A lysine projecting from a helix of the target, an HTH cro/C1-type domain-containing protein from Eubacteriales, lay where both variable domains of the starting antibody Fv met its surface. All structures described here, and all gains, losses and neutral effects, were computational estimates rather than measurements.

Target sequence: MIIYKDVFDKMKRNGYSTALIRKEKLIPEGSLQNIRDGKLVNLKTIDTICRLSGCRIEELIEYVPDEPIDGSGDICVNRRKE

Starting Fv: VH: EVQLQESGPGLAKPSQTLSLTCSVTGSSITSGNWNWIRKFPGNKLEYMGYITQSGSTAYNPSLKSQISITRDTSKNHYYLQLNSVTTEDTATYYCARDDPKSDLFDVWGTGTTVTVSS VL: DIVLTQSPASLPVSLGQRATISCRASKSNTVSNSAVIHWYQQKPGQPPKPLIYLDSKLASGVPARFSGSGSGTDFTLNIHPVEEEDAATYYCQHNYFGVMTFGGGTKLEIK

Co-folded model of the target and the binder:
């Protein structure tokens, strides 16, 4: 599951309030609504959010596994058993 | 229906810490942004700061050394603390919700008046 | 920081006439050519209520005789025709890098 981590606030604090984003049409309304609803958006939208917020992608989204995984979230899970 | 209600002491003395509560019904404070705004005698409005749905805060830079905004999600309350008040902090204090679609302050409390005097 | 300067501070107007309220930002938004201005109406004993958002869009329940316009650093609120219930204080508001700022207010009075 992908979650958004305060992306509207992070854009707002970097000068891009939701009102400005809508006025200047920087992100389509449907994409803004998907983010508000916690739904997926395309990677072009994520790129725009990074640019408008000045944040790295890991500050904006997080993968939360549906089931717990062993080990740190910084490594790929090894599904090849020895 | 979302409703906000401020409560506080009504009277404070200079140098004290002012503590106010906003009680929220009809919505969870873990959804949306939650603000404090005050109105001075003479009808000037001052934005004070907010707490986000995740608990992150941002403050008016003019207040940054004095202000703290916190919350209790189990009570669905959020709080204002203003340190070292002076008579210039006499105001009506409002809590308000930020509409995520428009960035408007769309729902306000009725306000609570605090007088700071010796 | 951005200062919002409203003019006039007090605006007497006759019923049925046009009221024009100005809001000027001390600088433009560094990420856009224009500030995005919201407008609020406040009557005595009440909290402020939203009036105009995104410079020109009417908030829910606001009659069509209210309108907002402007660009860059200069914005206006128009009320035409002015009615008795419009006697109130009007505030413009801007968000600059997460810091919200209100104008000084304009008190509309019916002559």
């Amino acid at each position: 599951m992908i979650i958004y981590k305060d992306v509207f606030d992070k854009m707002k604090r970097n000068g891009y309030s939701t009102a400005l984003i809508r006025k200047e049409k920087l992100i389509p309304e449907g994409s803004l609504q998907n983010i508000r609803d916690g739904k997926l958006v395309n990677l072009k939208t994520i790129d725009t959010i990074c640019r408008l917020s000045g944040c790295r992608i890991e500050e904006l989204i997080e993968y939360v596994p549906d089931e717990p995984i062993d080990g740190s979230g910084d490594i790929c899970v090894n599904r090849r058993k020895e | 229906e979302v409703q906000l209600q401020e409560s506080g002491p009504g009277l404070a003395k200079p140098s004290q810490t002012l503590s106010l509560t906003c009680s929220v019904t009809g919505s969870s404070i873990t959804s949306g942004n939650w603000n404090w705004i005050r109105k001075f005698p003479g009808n000037k409005l001052e934005y004070m700061g907010y707490i986000t749905q995740s608990g992150s805060t941002a403050y008016n830079p003019s207040l940054k050394s004095q202000i703290s905004i916190t919350r209790d999600t189990s009570k669905n309350h959020y709080y204002l603390q203003l340190n070292s008040v002076t008579t210039e902090d006499t105001a009506t204090y409002y809590c308000a919700r930020d509409d995520p679609k428009s960035d408007l302050f769309d729902v306000w409390g009725t306000g609570t008046t605090v007088t700071v005097s010796s | 920081d951005i200062v919002l300067t409203q003019s006039p501070a007090s605006l007497p107007v006759s019923l049925g006439q046009r009221a024009t309220i100005s809001c000027r930002a001390s600088k433009s938004n560094t990420v856009s050519n224009s500030a995005v201005i919201h407008w609020y109406q406040q009557k005595p004993g009440q909290p402020p209520k939203p009036l105009i958002y995104l410079d020109s869009k009417l908030a829910s329940g606001v009659p069509a005789r209210f309108s907002g316009s402007g660009s860059g650093t200069d914005f206006t609120l128009n009320i035409h025709p002015v009615e008795e219930e419009d006697a109130a204080t009007y505030y413009c508001q801007h968000n600059y890098f997460g810091v919200m700022t209100f104008g000084g207010g304009t008190k509309l009075e019916i002559k």

Numbering is sequential along each chain; binder residues carry the prefix VH or VL, and all others belong to the target. The lysine, Lys12, formed a salt bridge with VH Asp98 and packed against CDR-L3. Nearby, CDR-H2 met Asp6, Asp9 and Arg13, CDR-H3 reached Thr18, Arg22 and Arg36, and CDR-L1 lay along the stretch from Gly15 to Glu24. Each variant was compared with the parent sequence, meaning the best design up to that point.

## VH D98N

D98N removed the charge from the CDR-H3 aspartate that paired with Lys12. The variant was predicted to bind on a par with the parent sequence and was not retained. The asparagine only grazed Lys12, and VH Asp103 lost its contacts with Thr18. The salt bridge therefore seemed dispensable, perhaps because its attraction barely repaid the cost of desolvating the charges.

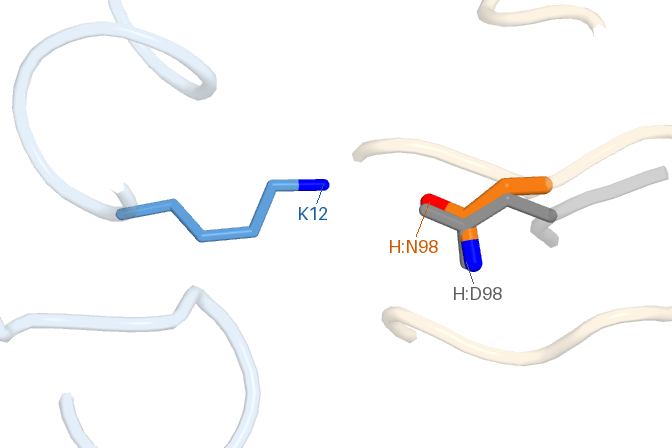
VH D98N beside target Lys12, with the old side chain in gray, the new one in orange and target residues in blue. Throughout, dashed lines are the polar contacts of just the one model drawn; the description keeps to bonds found in a majority of the models.

## VL V31L

In CDR-L1, VL Val31 packed against Gly15 and Tyr16. Following V31L, the modelled complex showed essentially unchanged binding, and valine was kept. Leucine still touched Tyr16 but no longer Gly15, so its extra carbon apparently found no additional surface to cover.

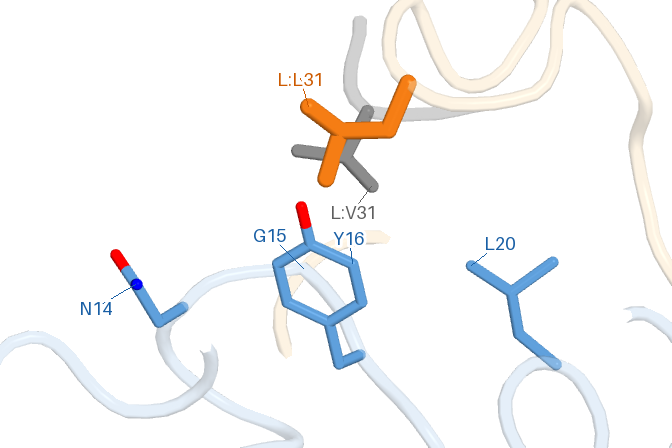
VL V31L with target Asn14, Gly15, Tyr16 and Leu20.

## VL N95V

N95V placed a nonpolar side chain in CDR-L3, where asparagine rested against Lys12 and Ser17. The substitution appeared neutral in the predictions and was set aside. Valine made the same packing contacts, suggesting that the position supplied bulk more than polar chemistry.

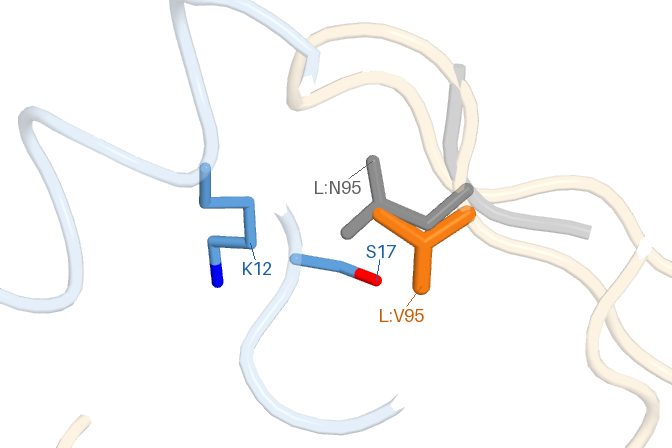
VL N95V with target Lys12 and Ser17.

## VH A58L

VH Ala58, in CDR-H2, scarcely reached Arg13. With A58L, the binder was expected to bind more tightly, and this variant became the parent sequence. Leucine packed against Arg13, as did VH Tyr50, although a backbone hydrogen bond between VL Gly98 and Lys12 was lost. Arginine has an aliphatic stem beneath its charged tip, and leucine was probably well sized to cover it.

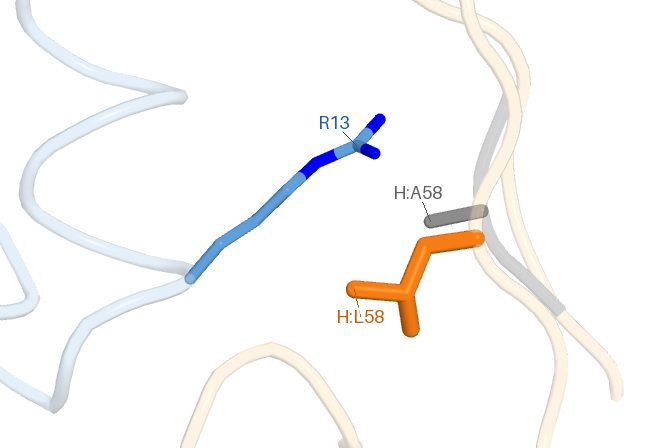
VH A58L with target Arg13.

## VL S34G and VL F97D

S34G removed a CDR-L1 hydroxyl that hydrogen-bonded to Lys23, while F97D replaced a CDR-L3 ring that packed on Asn14 and Gly15. Once both were made, the binder was predicted to grip the target far more loosely, and the pair was discarded. No reliable bound arrangement emerged, so new contacts could not be assigned. Added loop flexibility or lost aromatic packing might have been responsible, but the two effects could not be separated.

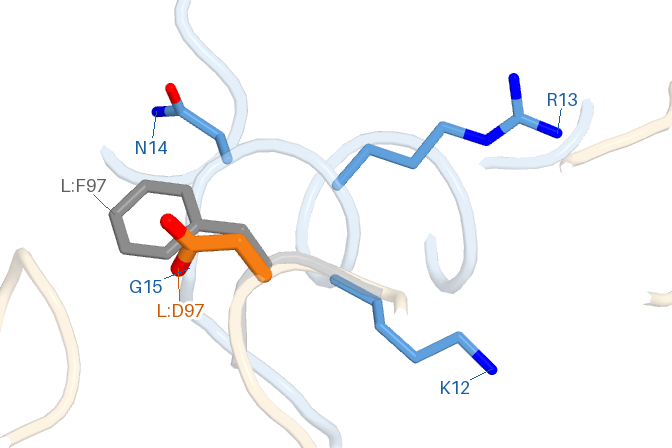
VL F97D with target Lys12, Arg13, Asn14 and Gly15.

## VH K101L

In CDR-H3, VH Lys101 packed against Arg36 and made a backbone hydrogen bond to Arg22. After K101L, the computed interface was far more stable, and the substitution was carried forward. Leucine kept both contacts and also packed on Phe8, Leu32 and Gln33. Elsewhere, VH Pro100 met Phe8, VH Thr52 bonded to Asp6, and VH Asp103 bonded to Ser17. The likely explanation was that a compact hydrophobic side chain fitted the patch around Phe8 and Leu32, while a positive charge was removed from the vicinity of two arginines.

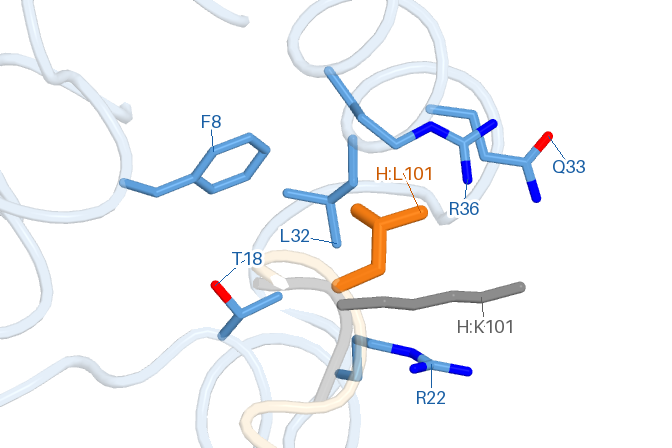
VH K101L with target Phe8, Thr18, Arg22, Leu32, Gln33 and Arg36.

## VL N95D

N95D introduced a negative charge where asparagine packed on Lys12 and Ser17. Predicted binding was level with that of the parent sequence, which remained in place. Aspartate preserved the packing and added a salt bridge to Lys12, but VH Tyr50 no longer packed on that lysine and VH Asp103 lost its bond to Ser17. As with valine, similar bulk seemed to matter more than polarity.

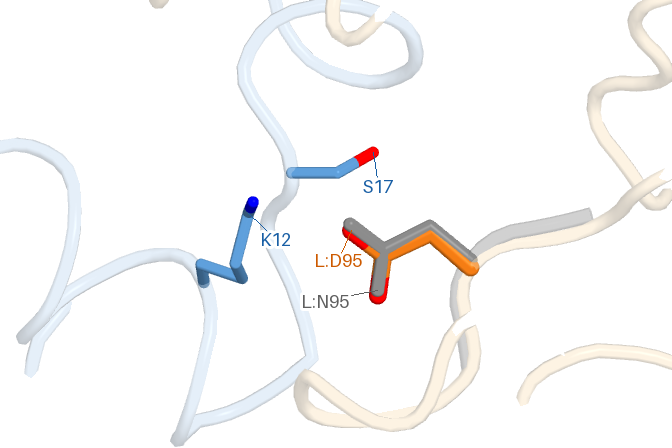
VL N95D with target Lys12 and Ser17.

## VH L101H and VL F97E

L101H altered the leucine lying against Phe8, Leu32, Gln33 and Arg36, and F97E altered the ring on Asn14 and Gly15. Following these substitutions, the modelled complex showed severely impaired binding, and neither was kept. Histidine hydrogen-bonded to Arg22 and Gln33 but lost Phe8, while glutamate only brushed Lys12, Arg13 and Gly15. New polar contacts, including a salt bridge from VH Asp99 to Arg36, apparently could not replace hydrophobic packing, although each substitution's share was unknown.

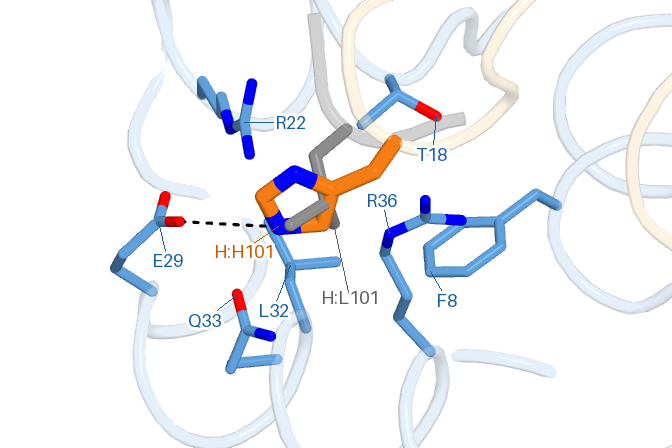
VH L101H with target Phe8, Thr18, Arg22, Glu29, Leu32, Gln33 and Arg36.

## VL V31L with VH Leu58 and Leu101

V31L was tested again in the current background, where valine still packed on Gly15 and Tyr16. It appeared neutral in the calculations and was not adopted. Leucine again touched Tyr16 alone, suggesting that the substitutions in VH had not changed the tolerance of this position.

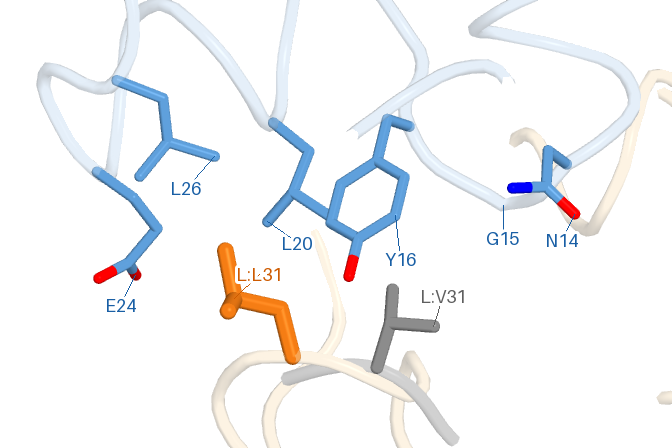
VL V31L with target Asn14, Gly15, Tyr16, Leu20, Glu24 and Leu26.

## VH G32D

VH Gly32, in CDR-H1, had no persistent contact with the target. With G32D, the binder was expected to bind about as tightly, so glycine stayed. The new aspartate and VH Asp99 both formed salt bridges to Arg36, and the VH Ser31 backbone bonded to it. However, VH Asp103 lost hydrogen bonds to Ser17 and Ala19, which may have cancelled any benefit.

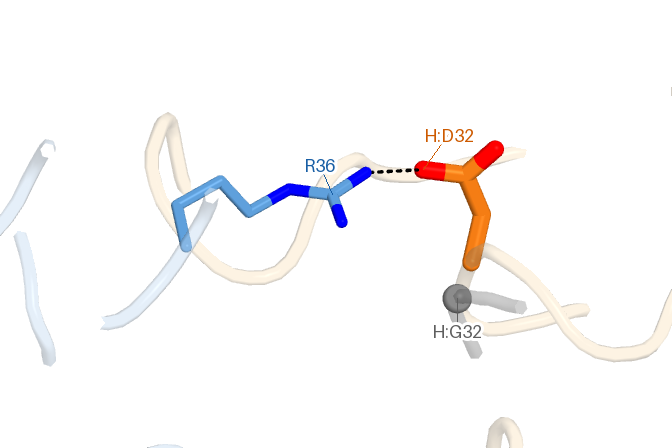
VH G32D with target Arg36.

## VH S54K and VH L58W

Within CDR-H2, S54K replaced a serine hydrogen-bonded to Asp6, and L58W enlarged the residue covering Arg13. With both in place, the predicted grip on the target was looser, and the variant was dropped. Lysine packed on Asp6 without forming a salt bridge. Tryptophan still packed on Arg13, but the bond from VH Ser56 to that arginine disappeared. The loop may have accommodated the larger side chains poorly, though neither was tested alone.

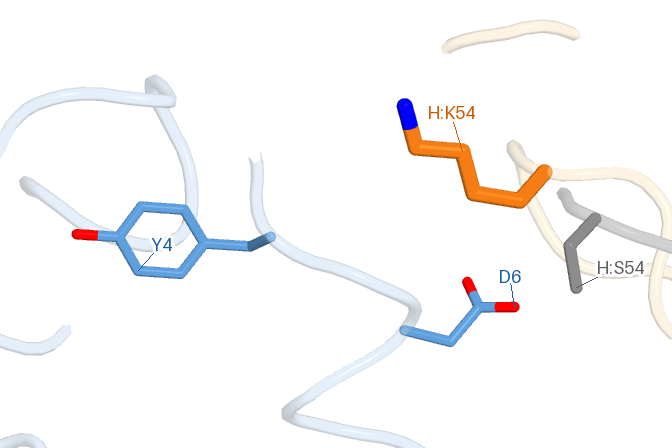
VH S54K with target Tyr4 and Asp6.

## VH L101W

L101W put a large aromatic ring in place of the leucine contacting Phe8, Leu32, Gln33 and Arg36. The resulting interface was predicted to be less stable, and leucine was retained. Tryptophan kept the other packing partners and spread onto Arg22 and Glu29, but lost Phe8. Hydrophobicity alone thus seemed insufficient; the ring was probably too bulky to settle where leucine had.

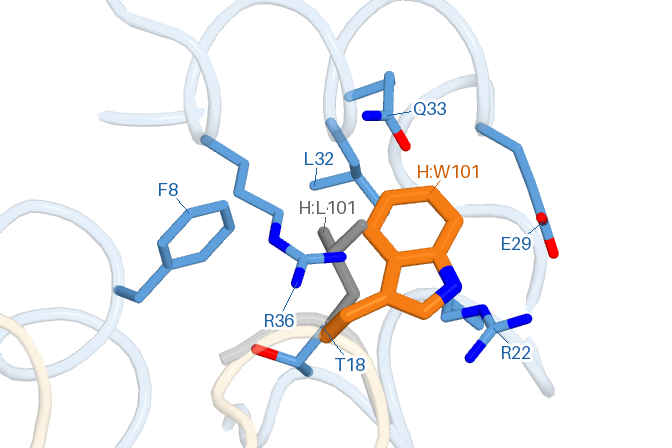
VH L101W with target Phe8, Thr18, Arg22, Glu29, Leu32, Gln33 and Arg36.

## VH N33D

N33D charged a CDR-H1 asparagine that lay just within reach of Asp9 and Lys12. The variant's computed binding was comparable to that of the parent sequence, and it was not pursued. Aspartate formed a salt bridge with Lys12 but also approached the like charge of Asp9, and VH Tyr50 lost its hydrogen bond to Arg13. Attraction and repulsion plausibly balanced.

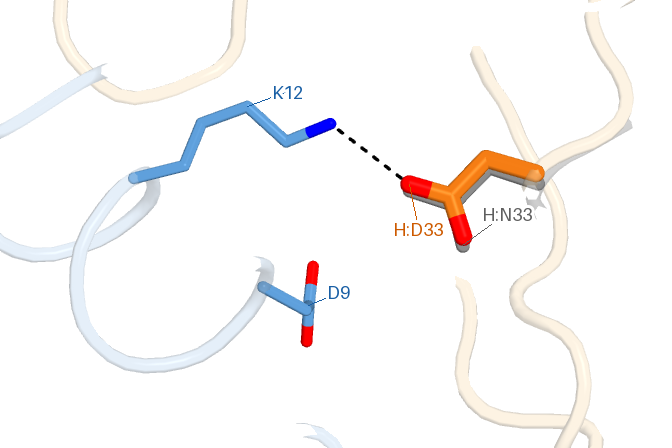
VH N33D with target Asp9 and Lys12.

## VL V36L

VL Val36, in CDR-L1, sat against Ala19, Leu20 and Lys23. Following V36L, the complex showed impaired binding in the model, so valine was kept. Leucine touched the same residues, but the backbone bond from VL Ala35 to Lys23 was lost, as was the packing of VH Leu101 on Gln33. Although VL Gly98 regained its bond to Lys12, the longer side chain may have displaced an already close-fitting surface.

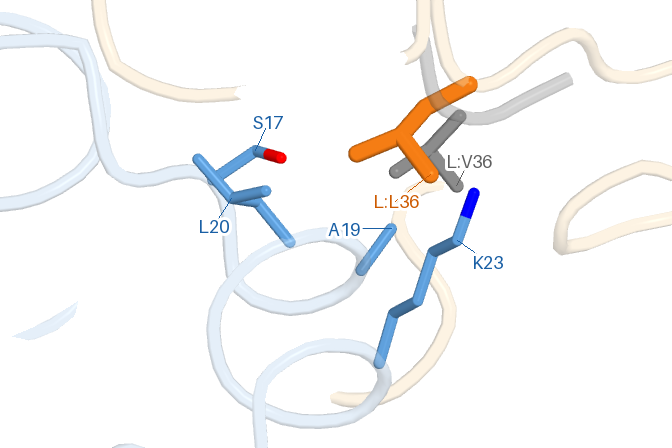
VL V36L with target Ser17, Ala19, Leu20 and Lys23.

## VH L101I

L101I shifted the branch point of the side chain packed on Phe8, Leu32, Gln33 and Arg36. Its predicted effect was neutral, and the parent sequence stood. Isoleucine exchanged packing on Gln33 for Arg22 and added a backbone bond to Thr18, while VH Asp103 lost hydrogen bonds to Ser17, Thr18 and Ala19. Unlike lysine, histidine or tryptophan, it shared leucine's contact with Phe8, consistent with a preference for medium-sized aliphatic residues.

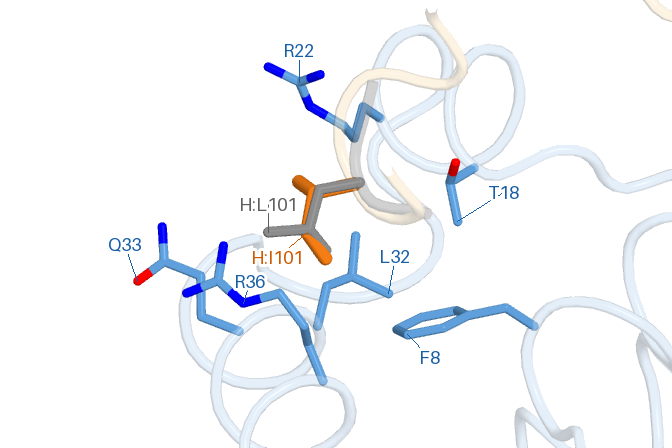
VH L101I with target Phe8, Thr18, Arg22, Leu32, Gln33 and Arg36.

## VH Y50R

In CDR-H2, VH Tyr50 hydrogen-bonded to Asp9 and Arg13 and packed on both, as well as on Lys12. With Y50R, the binder was expected to bind about as tightly as before, and tyrosine remained. Arginine formed a salt bridge with Asp9 but lay near the positive charges of Lys12 and Arg13. That pairing, together with new bonds to Lys12 from VH Asp103 and VL Gly98, may have offset the repulsion and lost packing.

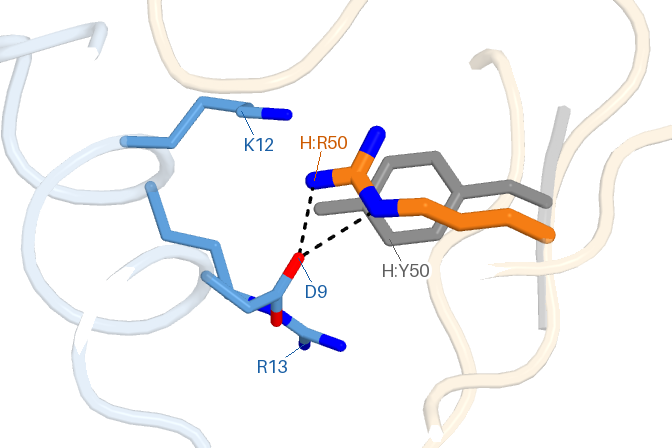
VH Y50R with target Asp9, Lys12 and Arg13.

## VH T52S and VL A35Y

T52S trimmed a CDR-H2 threonine that bonded to Asp6 and packed on Asp9, while A35Y enlarged a CDR-L1 residue whose backbone bonded to Lys23. Once both were made, the binder was predicted to grip the target more tightly, and the pair entered the parent sequence. Both hydrogen bonds persisted, but serine no longer packed on Asp9 and tyrosine added no contact. Elsewhere, VH Ser54 packed on Asp6, VH Ser56 switched to a backbone bond with Arg13, VH Leu101 gained one with Thr18, and VL Asn29 lost its bond to Gly15. These shifts did not clearly explain the gain, and neither substitution could be credited alone.

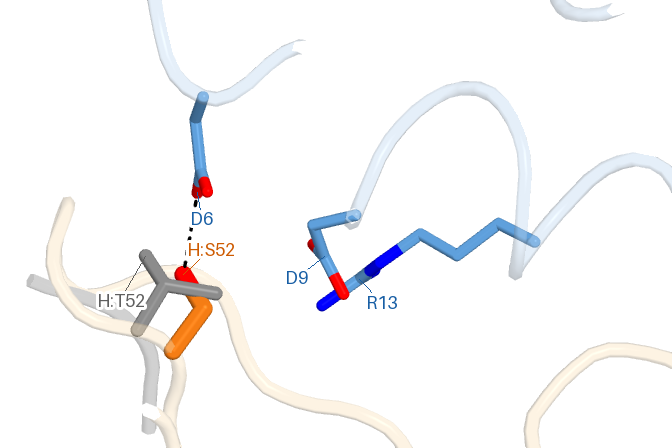
VH T52S with target Asp6, Asp9 and Arg13.

## VH Q53R

VH Gln53, in CDR-H2, made only glancing contact with Asp6. After Q53R, the modelled interface was about as stable as before, and the substitution was not kept. Arginine packed on Asp6 without a salt bridge, and VH Ser52 packed on Asp9, but VH Tyr50 lost its bond to Arg13. The small gains and loss probably evened out.

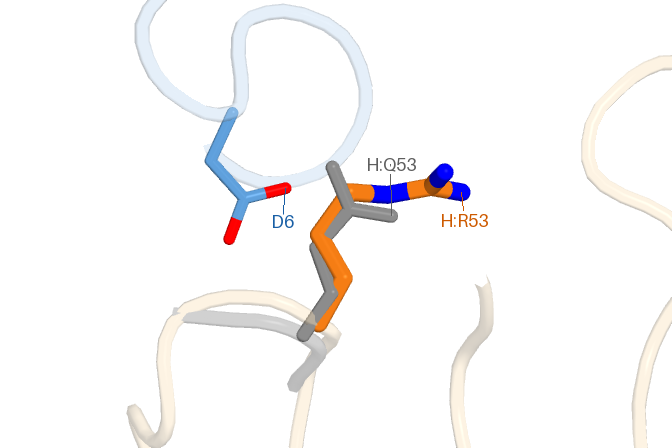
VH Q53R with target Asp6.

## Preferences of the site

The best design carried VH T52S, VH A58L, VH K101L and VL A35Y. It was predicted to bind far more tightly than the starting Fv, through a confidently modelled interface.

Final Fv: VH: EVQLQESGPGLAKPSQTLSLTCSVTGSSITSGNWNWIRKFPGNKLEYMGYISQSGSTLYNPSLKSQISITRDTSKNHYYLQLNSVTTEDTATYYCARDDPLSDLFDVWGTGTTVTVSS VL: DIVLTQSPASLPVSLGQRATISCRASKSNTVSNSYVIHWYQQKPGQPPKPLIYLDSKLASGVPARFSGSGSGTDFTLNIHPVEEEDAATYYCQHNYFGVMTFGGGTKLEIK

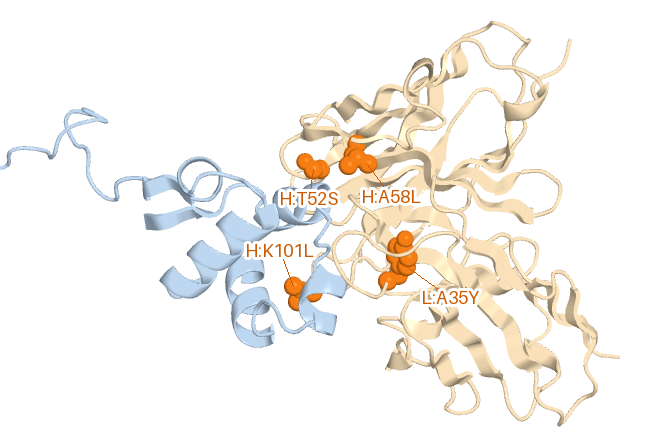
The final complex, with the target in pale blue, the binder in pale orange and side chains that differ from the start as orange spheres.

The predictions chiefly favored well-fitted hydrophobic packing: leucine or isoleucine at VH 101 against Phe8 and Leu32, leucine at VH 58 over Arg13, and valine rather than leucine at VL 36. They also supported keeping VL Phe97 on Asn14 and Gly15, although its replacements were tested only in pairs. VH Ser52 and VL Tyr35 were likewise favored only together.

Polar contacts surrounded this packing, with small hydroxyl residues at VH 52 and 54 facing Asp6, VH Asp103 meeting Lys12 and Ser17 to Ala19, and VL Ser34 and VL Asp55 holding Lys23. VL 31 and VL 95 tolerated similarly sized alternatives. Added salt bridges to Asp9, Lys12 or Arg36 brought no predicted gain. The models argued against lysine or tryptophan at VH 101, extra bulk at VL 36 and, less certainly, acidic residues at VL 97 or joint enlargement of VH 54 and 58.